Substitutions in a minibinder against a DUF2087 domain-containing protein

An arginine, the second of two in a row on a loop, marks this site on a DUF2087 domain-containing protein from Streptomycetaceae. Around it lie more arginines and a small hydrophobic patch. The starting 89-residue minibinder meets the site mainly with its second helix. All structures, and all verdicts on whether a substitution helps, harms or preserves binding, are computed rather than measured.

Target sequence: MSAAPDTLPARTPSSASRTHSVEALFSRGRLVAIPRRPARREQLLTHLADTLFERERAYTESEVNEALRTVHEDCSALRRYLVVAGLMVRTRDGASYRRGR

Starting binder: GEEDEFEFDFEPDKLKTVKDAKELGRKIEKAIKGLDDVDDLDDLKTMIEVYIVRMKEAEEKGVNMKKNLKKLKKLKKRVEKLIEELESQ

In silico complex, binder last:
Amino acid sequence: MSAAPDTLPARTPSSASRTHSVEALFSRGRLVAIPRRPARREQLLTHLADTLFERERAYTESEVNEALRTVHEDCSALRRYLVVAGLMVRTRDGASYRRGR
Amino acid sequence: GEEDEFEFDFEPDKLKTVKDAKELGRKIEKAIKGLDDVDDLDDLKTMIEVYIVRMKEAEEKGVNMKKNLKKLKKLKKRVEKLIEELESQ
Repeated sequence: MSAAPDTLPARTPSSASRTHSVEALFSRGRLVAIPRRPARREQLLTHLADTLFERERAYTESEVNEALRTVHEDCSALRRYLVVAGLMVRTRDGASYRRGR
Repeated sequence: GEEDEFEFDFEPDKLKTVKDAKELGRKIEKAIKGLDDVDDLDDLKTMIEVYIVRMKEAEEKGVNMKKNLKKLKKLKKRVEKLIEELESQ
């Protein structure tokens, strides 16, 4: 149990401050760090999927990489994270990707 | 319950002056002393990484962050060592 200070207050400050807003992980549109904690990483990956990839559309690997490279140099790592999280799925023929959720 | 994260005000957009950077360094040192969990330390490391980038951006605008950048890089290394020690058990 994380202890609150003596005075009780509303438990949390503004949502952006306490949740460490996903936008704070970016500088000049580029991702600075990938959180290790699963809940924070899930927030980031969901944000990336929602901002970069449309549902109901197939993308080639090159298209996925190109979109991810706009925010991070190691686009392959992000692509793997998105697939592991189920946010992107590789199609059965292995030639393309689409949103999985 | 649902708030198993440590609390540290992460407001990188408010880092504008040398005074802000000095105060930030003290807050990070204090936070390190209170943390014994790898996930919390990793969260702090992530915050430090963002702050280092913001200090470099302030230097591009003419603010002298050199001393505070050196301090934050040392604090990052200290956090990394703590993580390694905890994970090697």

Residues belong to the binder unless assigned to the target.

1. Val50 to Ala with Asn68 to Glu seems, by prediction, to hurt binding. Val50 in helix 2 rests against target Leu25 and Val32, while Asn68 in helix 3 has no stable contact. The variant cannot be placed reliably; alanine may be too small to cover the patch.

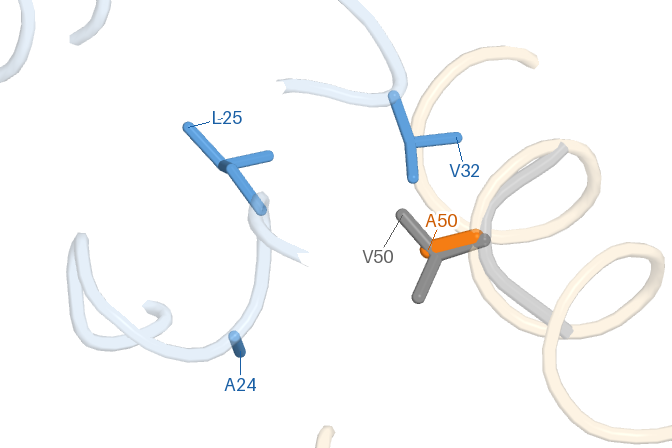
Val50 to Ala, overlaid on the earlier pose near target Ala24, Leu25 and Val32, with the old side chain gray, the new one orange and target residues blue. Throughout, dashed lines are the polar contacts of just the one model drawn; the text counts only contacts that most of the models share.

2. Swapped into the starting design, Glu11 to Leu and Asp43 to Tyr severely impair predicted binding. Loop residue Glu11 has no lasting contact, but Asp43 in helix 2 forms salt bridges with target Arg37 and Arg40. No dependable complex emerges, plausibly because tyrosine lacks the charge that pairs with both.

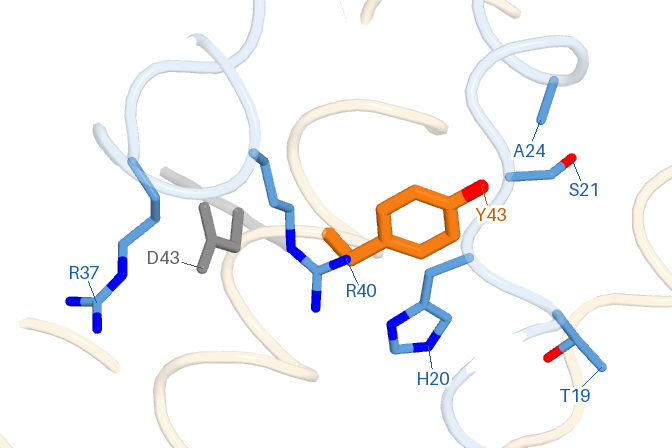
Asp43 to Tyr near target His20, Arg37 and Arg40.

3. Put simply, Asp43 to Trp with Ile83 to Trp is expected to make the binder stick less tightly. Ile83 in helix 3 only grazes target Arg36, and the variant's placement is uncertain. A second loss with an aromatic at 43 suggests that the acid matters, though neither trial isolates it.

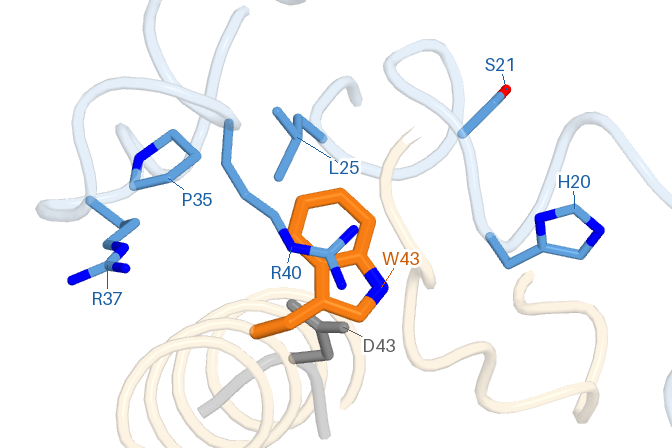
Asp43 to Trp near target Pro35, Arg37 and Arg40.

4. For Val50 to Leu with Glu87 to Pro, the computed consequence for complex formation is a large loss. Proline removes the salt bridge from Glu87 to target Arg36 and may distort the end of helix 3, while leucine may fit the hydrophobic patch poorly. Without a trustworthy pose, both remain guesses.

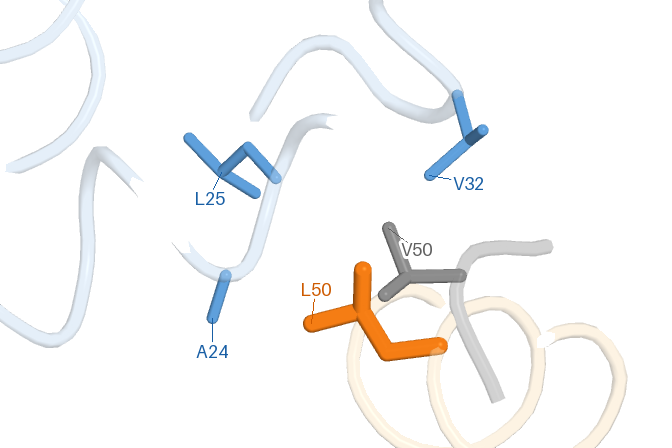
Val50 to Leu beside target Ala24, Leu25 and Val32.

5. Modelling Glu5 to Arg with Glu57 to Arg gives impaired binding. Loop residue Glu5 pairs with target Arg40, and Glu57 in helix 2 pairs with target Arg28 and hydrogen-bonds to target Ser27. The variant has no clear placement, and turning two attractions into repulsions is a likely cause.

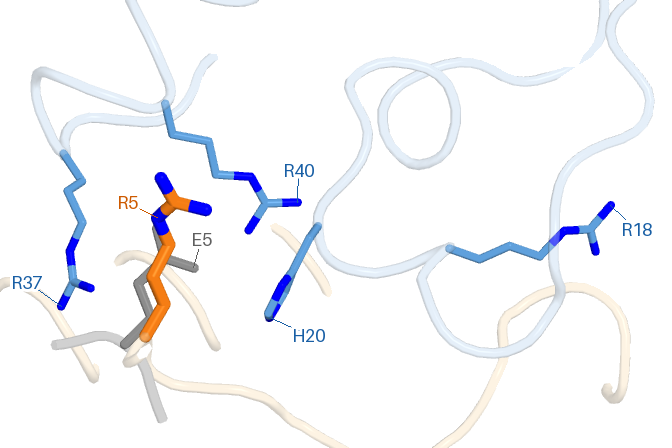
Glu5 to Arg near target Arg18, His20, Arg37 and Arg40.

6. Asp40 to Asn with Lys45 to Glu yields a binder predicted to grip more firmly, and both helix 2 substitutions are carried forward. Glu45 gains a salt bridge to target Arg36, which lysine could not make, while Asn40 gives up the bridge to target Arg37. The binder shifts, bringing Thr46 onto target Pro35 and parting Phe10, Asp43 and Val50 from target Ala24, Arg40 and Leu25, respectively. The new charge pair may drive the gain, but it is not tested alone.

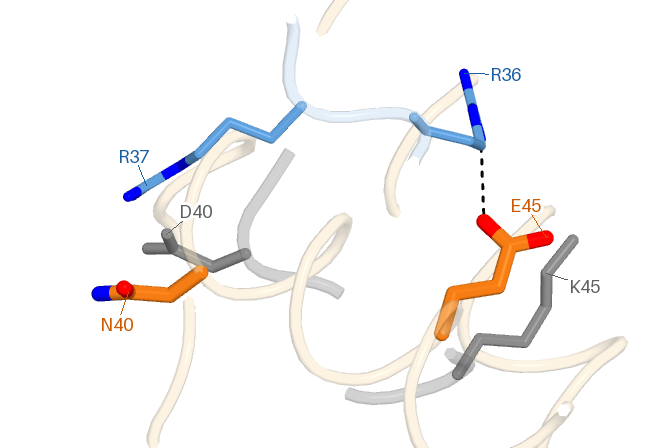
Lys45 to Glu and Asp40 to Asn beside target Arg36 and Arg37.

7. Val50 to Ile with Arg54 to Val appears to weaken modelled binding. Val50 sits on target Val32, and Arg54 in helix 2 hydrogen-bonds to target Ser27 and the backbone of target Phe26. The variant docks differently, with Ile50 against target Arg80, Tyr81 and Val84, and Val54 against that same arginine. Valine's side chain cannot hydrogen-bond, which may release the original site.

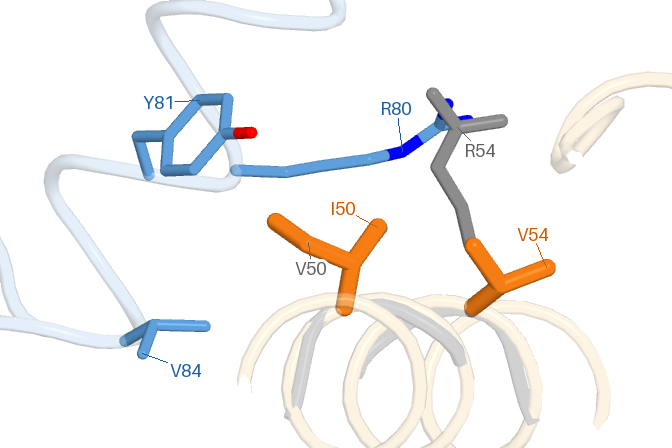
Val50 to Ile and Arg54 to Val near target Arg80, Tyr81 and Val84, with the old binder overlaid on the new pose.

8. Introduced into the best design so far, Glu49 to Lys and Leu86 to Lys sharply reduce predicted binding. Glu49 in helix 2 lies against target Ala33, and Leu86 in helix 3 has no regular partner. The complex is left unresolved, but added positive charge probably suits this arginine-rich surface badly.

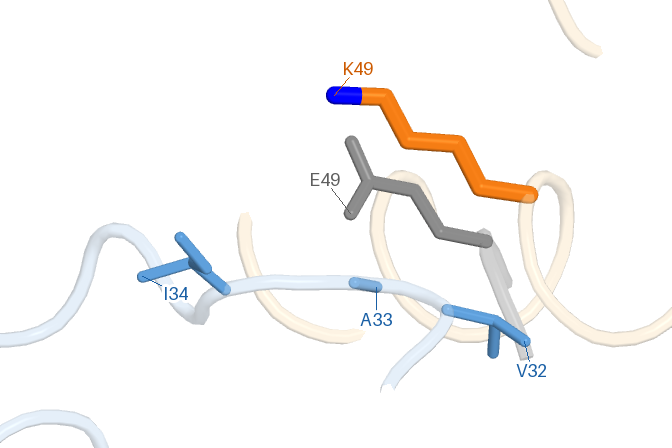
Glu49 to Lys beside target Val32, Ala33 and Ile34.

9. In short, Glu11 to His with Thr46 to Tyr makes the modelled binder stick far less tightly. Glu11 by now forms a salt bridge with target Arg18, and Thr46 touches target Pro35. No convincing pose results; histidine may forfeit the bridge, and tyrosine may crowd the interface.

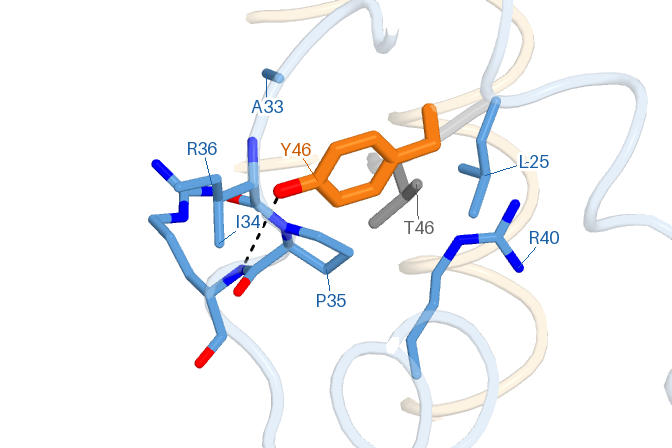
Thr46 to Tyr near target Leu25, Ala33, Pro35 and Arg36.

10. Glu5 to Tyr with Asp42 to Tyr brings a large computed gain in complex formation, and both are kept. Glu5 no longer has a steady partner, whereas Tyr5 lies against target His20 and Arg37. In helix 2, Tyr42 meets target Arg36 and Arg37 as aspartate did, and Asn40 gains a hydrogen bond to the latter. Aromatic rings offer arginine a broad surface, a possible benefit at either position.

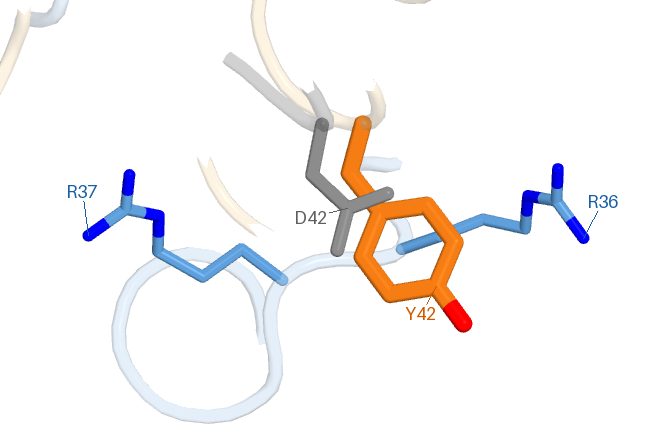
Asp42 to Tyr beside target Arg36 and Arg37.

11. The prediction for Pro12 to Trp with Thr46 to Ile is greatly impaired binding. Loop residue Trp12 brushes target Arg18, where proline had no firm contact. Thr46 lightly touches several target residues around Pro35, whereas Ile46 settles on target Ala33, and Asp43 loses its packing against target Arg37. As in trial 9, position 46 may have little room to spare.

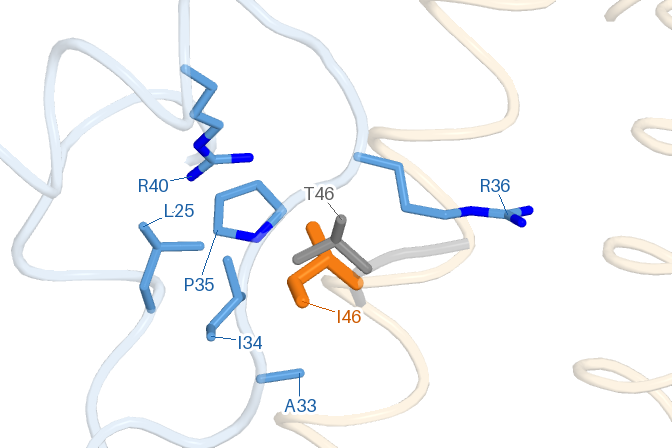
Thr46 to Ile near target Ala33, Ile34 and Pro35.

12. Tyr5 to Trp with Val53 to Phe gives a binder expected to grip less firmly than the best design so far. Trp5 drops the contacts with target His20 and Arg37, and Asn40 loses its hydrogen bond. In helix 2, Phe53 keeps target Val32 and adds target Ser27, while Asp9 gains a hydrogen bond to target Ser15. These additions apparently fail to compensate.

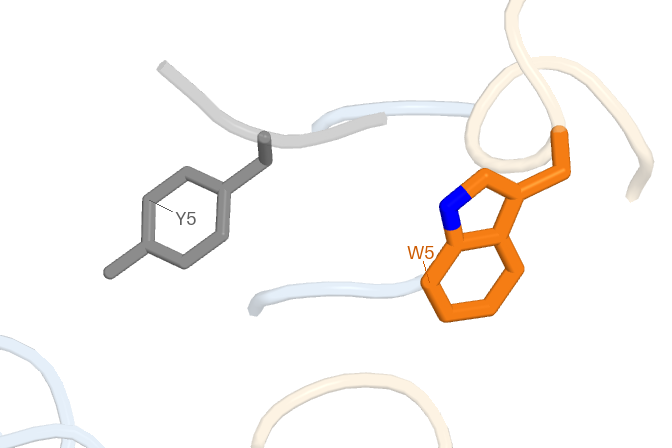
Tyr5 to Trp, with the old binder overlaid on the new pose and no target residue near enough to draw.

13. Asp39 to Leu with Leu75 to Arg seems to help predicted binding, and both are carried forward. Leu39 in helix 2 touches target Arg37, as aspartate did, perhaps suiting its hydrocarbon stem better. Position 75 in helix 3 has no stable contact before or after. The new contacts arise in the N-terminal loop, where Phe8 makes a backbone hydrogen bond to target His20 and Asp9 hydrogen-bonds to target Ser15. How either substitution causes this is unclear.

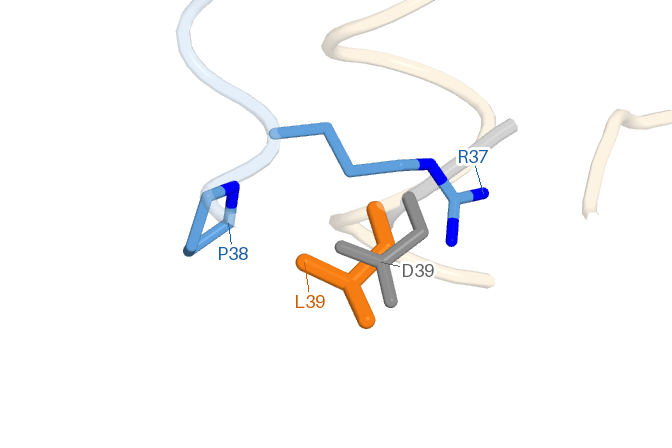
Asp39 to Leu beside target Arg37 and Pro38.

14. Placed in the best design so far, Tyr5 to Asp and Glu60 to Ala lower computed binding. Position 5 now lacks a steady contact with either side chain. Ala60 in helix 2 loses the salt bridge to target Arg28, and Phe8 and Asp9 lose contacts with target His20, Ser15 and Ala16. Either the missing bridge or the looser loop could be responsible.

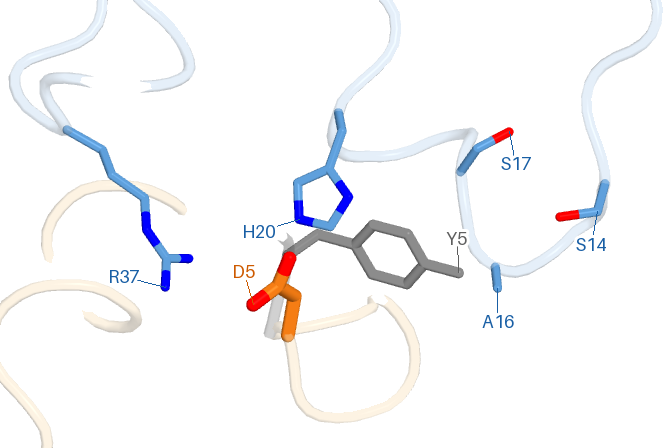
Tyr5 to Asp near target Ala16, His20 and Arg37.

15. Simply put, Tyr5 to Glu with Glu11 to Asp leaves the modelled binder sticking about as before, and neither is kept. Asp11 preserves the salt bridge to target Arg18, though its backbone bond to target Thr19 goes, as does the bond from Asp9 to target Ser15. Either acid seems adequate at 11, and Tyr5 appears dispensable by this stage.

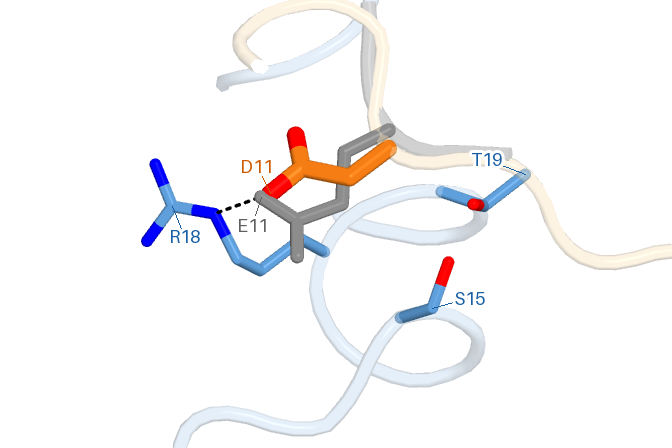
Glu11 to Asp beside target Ser15, Arg18 and Thr19.

16. With Asp37 to Gln and Glu57 to Trp, predicted complex formation suffers a large loss. Loop residue Asp37 has no persistent contact, whereas Glu57 holds target Ser27 and Arg28. The variant's position is uncertain, but together with trial 5 the result points to a need for the acid at 57.

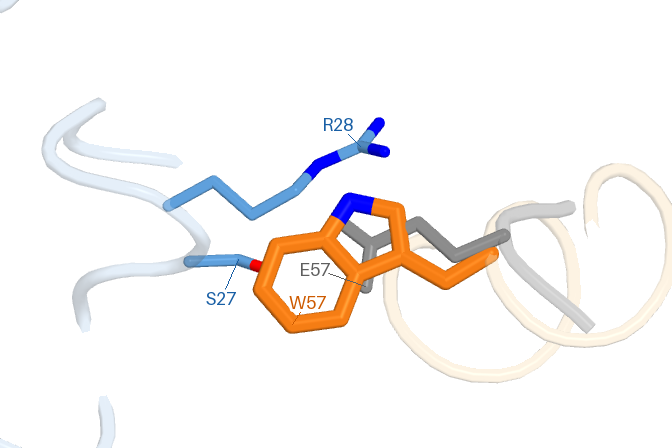
Glu57 to Trp, overlaid on the earlier pose beside target Ser27 and Arg28.

17. Modelling Phe8 to Asn with Arg54 to Tyr shows much poorer binding. Tyr54 keeps the bond to the backbone of target Phe26 but loses the one to target Ser27. The binder shifts, and although Asn40 now leans on target Arg37, position 8 releases target His20 and Asp9 leaves target Ser15 and Ala16. The loop's detachment may matter as much as the lost arginine.

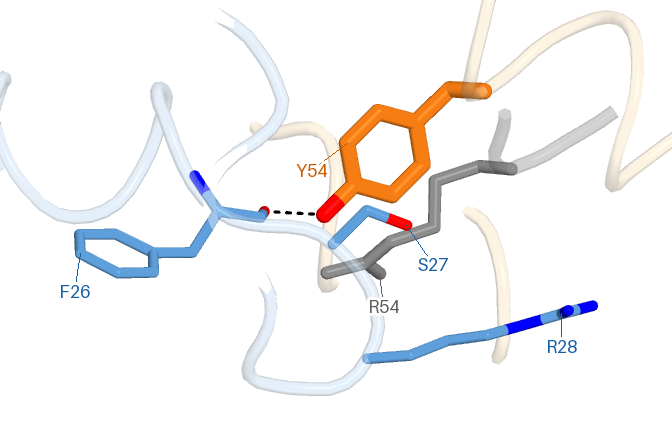
Arg54 to Tyr near target Phe26, Ser27 and Arg28, with the old binder overlaid on the new pose.

The best design overall comes from trial 13 and carries Tyr5, Leu39, Asn40, Tyr42, Glu45 and Arg75. It is predicted to bind far better than the start, with a confidently modelled interface.

Final binder: GEEDYFEFDFEPDKLKTVKDAKELGRKIEKAIKGLDDVLNLYDLETMIEVYIVRMKEAEEKGVNMKKNLKKLKKRKKRVEKLIEELESQ

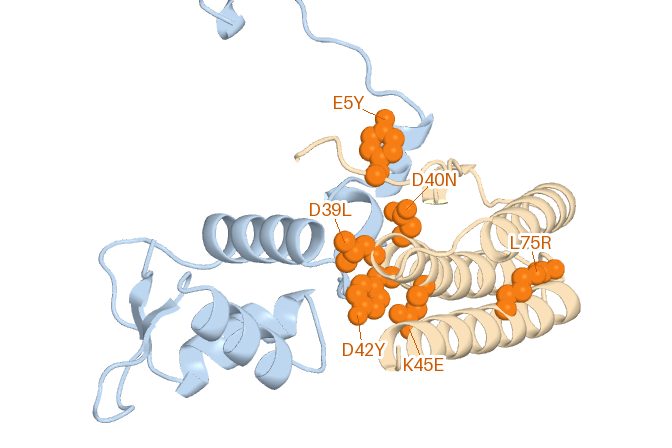
The final complex, with the target pale blue, the binder pale orange and side chains that differ from the start as orange spheres.

The predictions favor a binder that meets the target's arginines with acids: Asp43 for target Arg37, Glu45 and Glu87 for target Arg36, Glu57 and Glu60 for target Arg28, and Glu or Asp at 11 for target Arg18. Uncharged Leu39, Asn40 and Tyr42 add packing and a hydrogen bond around target Arg36 and Arg37. The middle of helix 2 fares best with compact side chains, Thr46 on target Pro35 and Val50 and Val53 on target Val32, while Arg54 supplies hydrogen bonds to target Phe26 and Ser27. Loop residues 6 to 12 extend the interface, notably through backbone bonds to target Thr19 and His20. Because the substitutions come in pairs, each preference is an inference, but the predictions argue against replacing interface acids with bases, enlarging position 46, resizing Val50, giving up Arg54 or loosening that loop.